Mutating a minibinder against a Sutterella protein

The target is a putative nickel-responsive regulator from Sutterella, possibly just one domain of it.

Target sequence: MQRVTLALTDEAAERFERFIRERGYTNRSEAFRDLLRQADAAERLKDEETPCAAVVSYVYNHHERQLAARMTEHQHEHGDVVHSVMHVHLNHEDCLEAIILFGTAKTVGDVANRILAEAGVRHGSVNAIPLEGAAGHKIPAVAAAEALLHAQAHAHGDAHDHDHAHPHEHGHDHQH

Starting binder sequence: GPSLVEVALELDDDDDDDEEYLFALDLDENGRITALAAAKKNDSGEYDIDVYVNGKEFKLTASSKDEAVAKIAKVINENQ

The structures and binding effects described here are computed predictions, presumably reasonable but not measured.

The first candidate makes A8→G, L11→D and L22→P in the binder's strands. A8 grazes target R3 and V4, L11 rests against V4, L148 and Q152, and L22 meets T5. The combination is predicted to be neutral, so the starting design remains the template. D11 gives up the leucine's contacts, while G8 and P22 only brush the target. New contacts from binder A38 and K40 to the target helix around A145 may compensate.

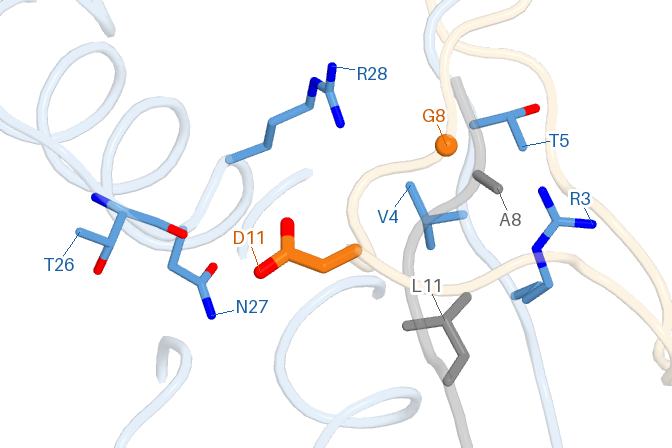
L11→D and A8→G near target R3, V4 and R28, with old side chains gray, new ones orange and target residues blue. Here and below, any dashes link polar atoms that lie close in one sampled model; the description keeps to bonds found in a majority of the models.

Next come F23→W, L27→F and Y52→L. Binder F23 sits among target V4, L6, F32, A145 and L148, L27 lies against R15, F16 and L35, and Y52 touches I139. These mutations are predicted to impair binding severely, and no reliable complex emerges. Larger rings at 23 and 27 may overfill their sites, though neither is tested alone.

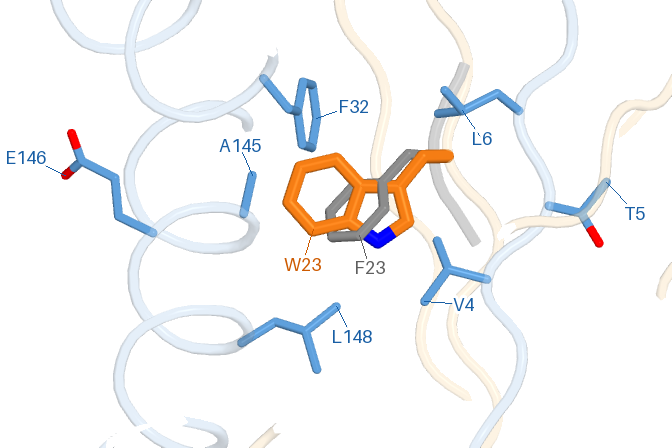
F23→W among target V4, L6, F32 and L148, overlaid on the template's pose.

The third candidate carries L4→F, V7→Y and Y52→V. In the binder's first strand, L4 contacts target A7, and V7 contacts L6 and R28; farther away, Y52 meets I139. The set is predicted to be beneficial and becomes the template. The binder shifts, with F4 against target L8 and T9 and V52 still on I139. Y7 pairs its backbone with target L6, spreads across L8, F16 and R28, and hydrogen-bonds to E17. Tyrosine plausibly suits this greasy patch with a polar rim, although F4 may share the credit.

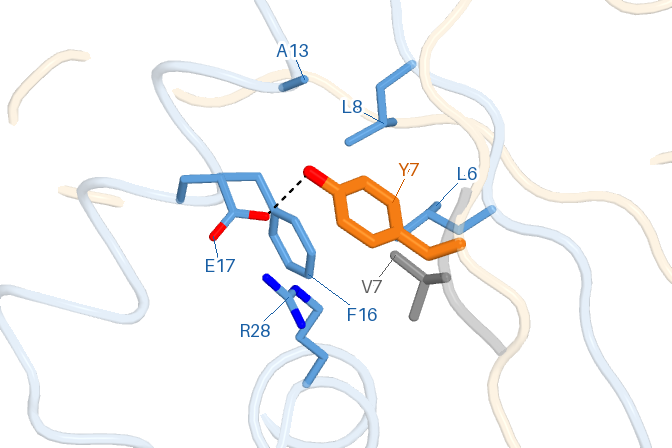
V7→Y beside target L6, L8, F16, E17 and R28.

Y7→F is then combined with K59→R and K74→R. Binder Y7 has the contacts just described, K59 skims target P140, and K74 has no lasting partner. Binding is predicted to be impaired, and the template stays. F7 keeps the other contacts but loses target E17. Since neither arginine engages the target, the missing hydroxyl is the likeliest cause.

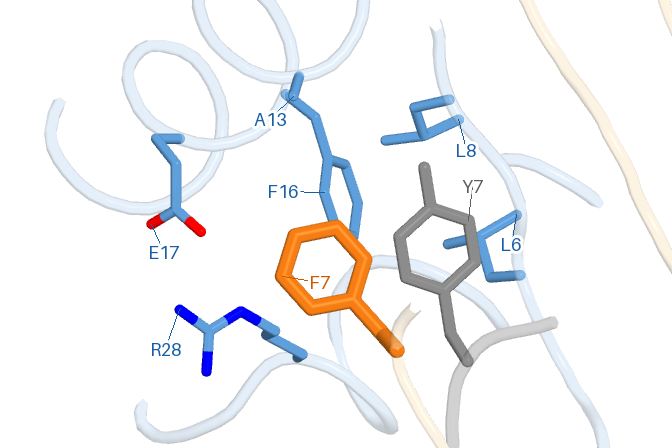
Y7→F near target F16, E17 and R28.

Another candidate introduces L9→A, I49→G and D50→Q. Binder L9 pairs its backbone with target V4 and nestles against L6, R28 and F32. I49 makes no persistent contact, and D50 touches target P140 and A141. The predicted effect is strongly deleterious, leaving no trustworthy pose. Alanine could leave a hydrophobic cavity, and glycine could destabilize the binder's own strand.

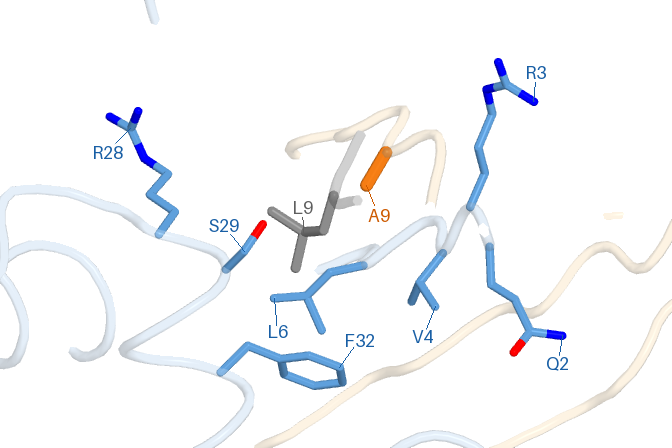
L9→A near target V4, L6, R28 and F32, overlaid on the template's pose.

The sixth candidate has E10→R, D50→N and E78→R. Binder E10 touches target M1 and hydrogen-bonds through backbone to S29 and R33, D50 meets P140 and A141, and E78 has no regular target contact. The mutations are predicted to be neutral and are not kept. In a shifted pose, N50 moves to target L149 and R10 retains the glutamate's contacts. Backbone bonding may explain why reversing the charge costs so little.

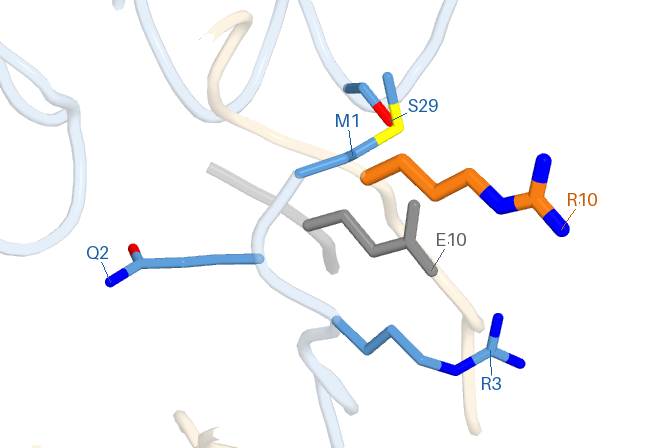
E10→R beside target M1, R3 and S29.

D13→M, L22→T and F58→S follow. Binder D13 lightly touches target M1, L22 lies on T5, and F58 has no stable target partner. Predicted binding is essentially unchanged, as is the template. The pose moves, M13 reaches target Q2 and L148, and T22 still meets T5. Position 22 apparently does not require leucine.

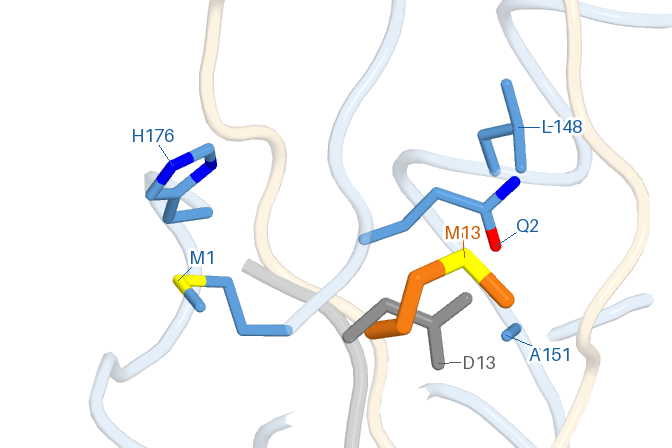
D13→M near target M1, Q2 and L148.

The eighth candidate combines E10→D, D26→M and A38→R. Binder E10 engages target M1, S29 and R33, D26 touches A12 and forms a salt bridge with R15, and A38 grazes A141 and A144. Together they are predicted to improve binding, and all enter the template. As the pose adjusts, D10 keeps the glutamate's contacts and adds a salt bridge to target R3. R38 pairs with target E146 and leans on L149, while M26 trades its salt bridge for packing along E11, A12 and R15. The new charge pairs plausibly help, but their contributions cannot be separated.

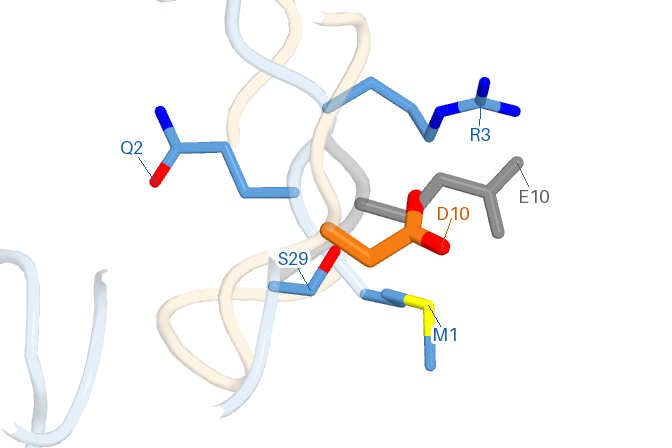
E10→D beside target M1, R3 and S29.

D10→H, D13→F and R38→W come next. Binder D10 and R38 hold the salt bridges to target R3 and E146, and D13 now touches P140. This candidate is predicted to be highly deleterious. The binder shifts, both bridges disappear, and H10 also loses the bond to target R33. F13 reaches target Q2 and L148, as methionine did without evident harm, so the lost polar interactions seem the better explanation.

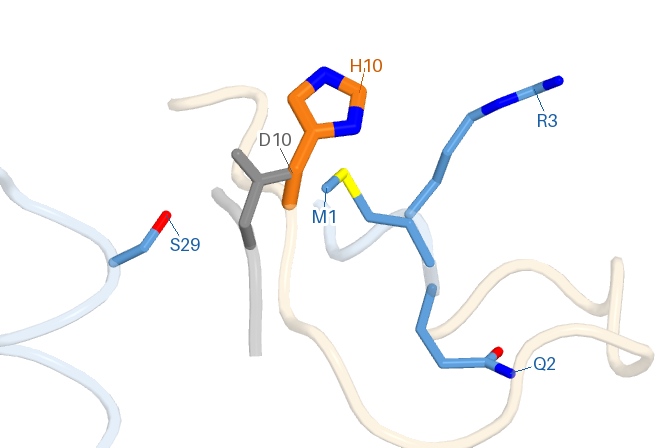
D10→H near target M1, R3 and S29.

The tenth candidate makes L11→Y, E19→D and I33→V. Binder L11 now pairs its backbone with target Q2 and fits among V4, F32, R33 and V142. E19 brushes target Q2, and I33 covers L35, L36 and A39. The prediction is for greatly impaired binding. Y11 gains a hydrogen bond to target S29 but leaves F32 and V142, V33 loses L36, and binder D10 loses R33. Poorer hydrophobic fit at either 11 or 33 could be responsible.

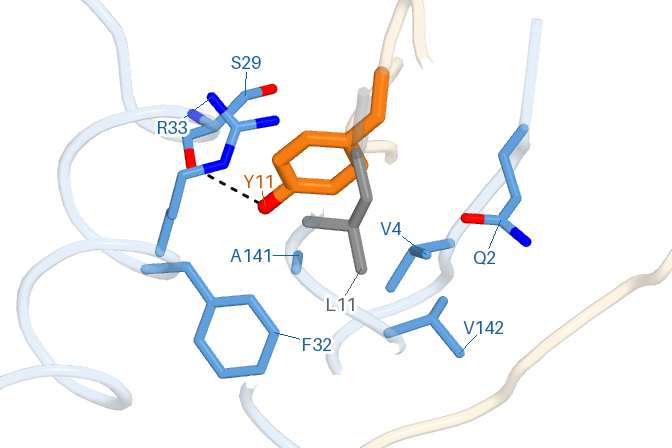
L11→Y among target V4, S29, F32, R33 and V142.

S3→Y, L22→K and G55→M are tried together. Binder S3 hydrogen-bonds to target D10, L22 contacts T5, and the G55 backbone bonds to H156. They are predicted to be very deleterious, with no dependable placement of the binder. Bulky replacements may disturb the loops at 3 and 55, but the lysine could also be at fault.

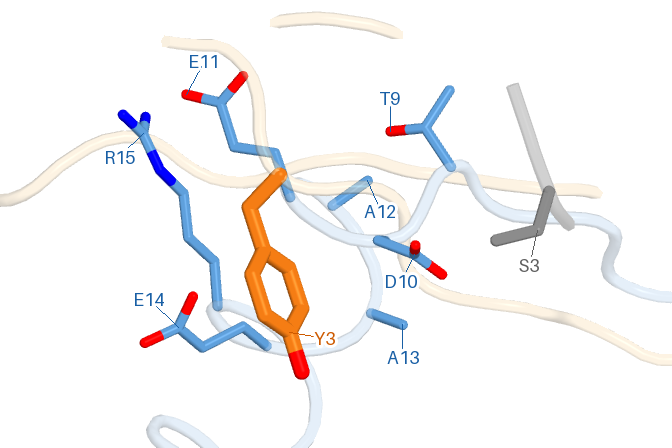
S3→Y near target T9, D10 and E11, overlaid on the template's pose.

The twelfth candidate carries L27→F, E29→M and G31→S. Binder L27 rests on target R15 and L35 and makes a backbone hydrogen bond to R15. E29 skims target R15, and G31 skims F19 and L35. Binding is predicted to be sharply impaired, and the complex is again uncertain. L27→F recurs from the second candidate, suggesting crowding, though losing a loop glycine may also matter.

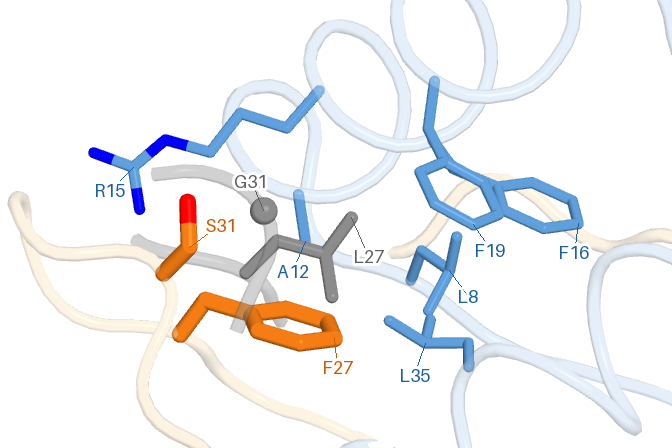
L27→F and G31→S near target R15, F16, F19 and L35.

Next are S3→D, Y7→M and L11→F. Binder S3 bonds to target D10, Y7 spans the patch from L6 to E17 and R28, and L11 sits between V4, F32, R33 and V142. A large deleterious effect is predicted. D3 loses the hydrogen bond and brings like charges near each other. M7 lets go of target E17 and R28, and F11, like tyrosine, misses V142. Any of these losses could contribute.

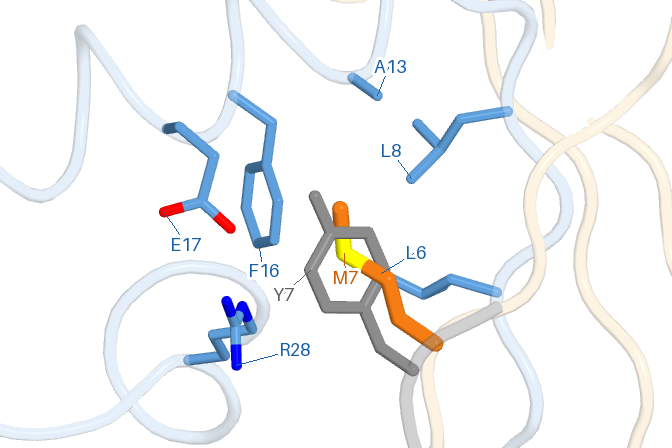
Y7→M near target L8, F16, E17 and R28.

Y7→K, L11→E and K71→N form another candidate. Binder Y7 and L11 occupy those same largely hydrophobic sites, while K71 has no consistent target contact. These mutations are predicted to impair binding heavily. The pose shifts, K7 keeps its backbone pairing but puts positive charge beside target R28, and E11 disengages. Repulsion and lost packing are likely causes. Aspartate at 11 was tolerated in the starting design, so this position may matter more in the later pose.

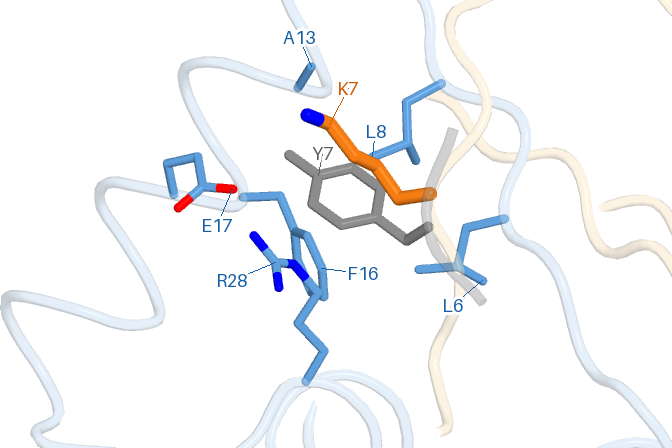
Y7→K near target F16, E17 and R28.

The fifteenth candidate makes D14→Y, L27→A and E29→D. Binder D14 has no firm target contact, L27 lies against target R15 and L35, and E29 brushes R15. The outcome is predicted to be strongly deleterious, with no credible binding pose. Alanine may underfill the site that phenylalanine seems to crowd, although neither replacement is isolated.

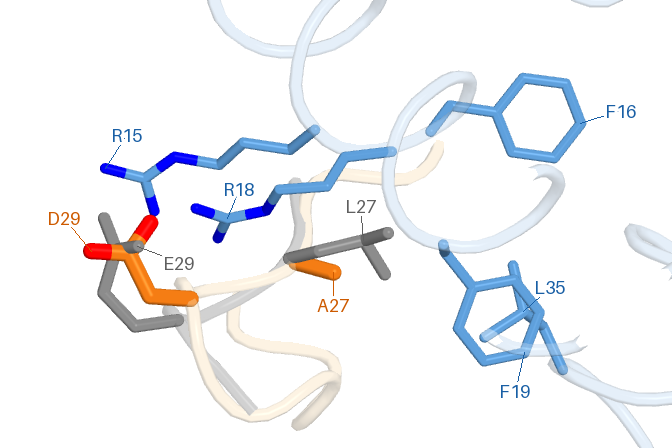
L27→A and E29→D near target R15, F19 and L35, overlaid on the template's pose.

The best design is therefore the eighth candidate, carrying L4→F, V7→Y, E10→D, D26→M, A38→R and Y52→V. Its interface is modelled with confidence, and it is predicted to bind far better than the start.

Final binder sequence: GPSFVEYALDLDDDDDDDEEYLFALMLDENGRITALARAKKNDSGEYDIDVVVNGKEFKLTASSKDEAVAKIAKVINENQ

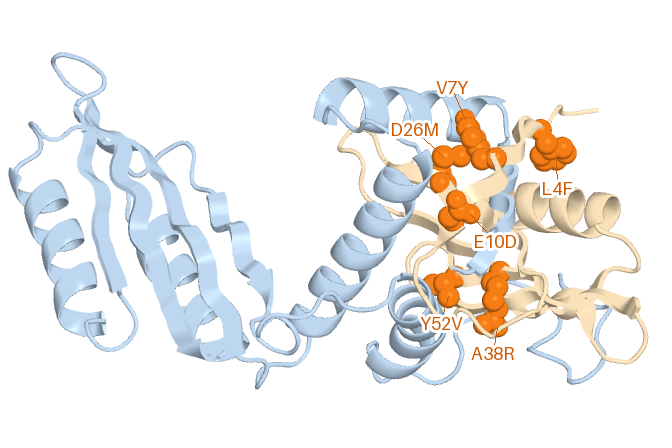
The final complex, with the target pale blue, the binder pale orange and mutated side chains as orange spheres.

For this target, the predictions favor a binder whose first two strands pair with the target strand from Q2 to L8 and cover the neighboring hydrophobic surface. Binder position 7 does best with tyrosine, whose ring meets target F16 and whose hydroxyl can reach E17. Leucines at 9 and 11 and phenylalanine at 23 gather around target F32, while leucine at 27 and isoleucine at 33 cover L35. Around this core, the favored design places aspartate at 10 against target R3, arginine at 38 against E146, phenylalanine at 4 on L8 and methionine at 26 along R15.

The predictions argue against positive charge at binder position 7, larger rings at 11, 23 or 27, alanine at 9 or 27, and giving up both salt bridges. Small loop residues at 3, 31 and 55 also seem worth keeping. Because every candidate changes several residues, each of these preferences remains an inference.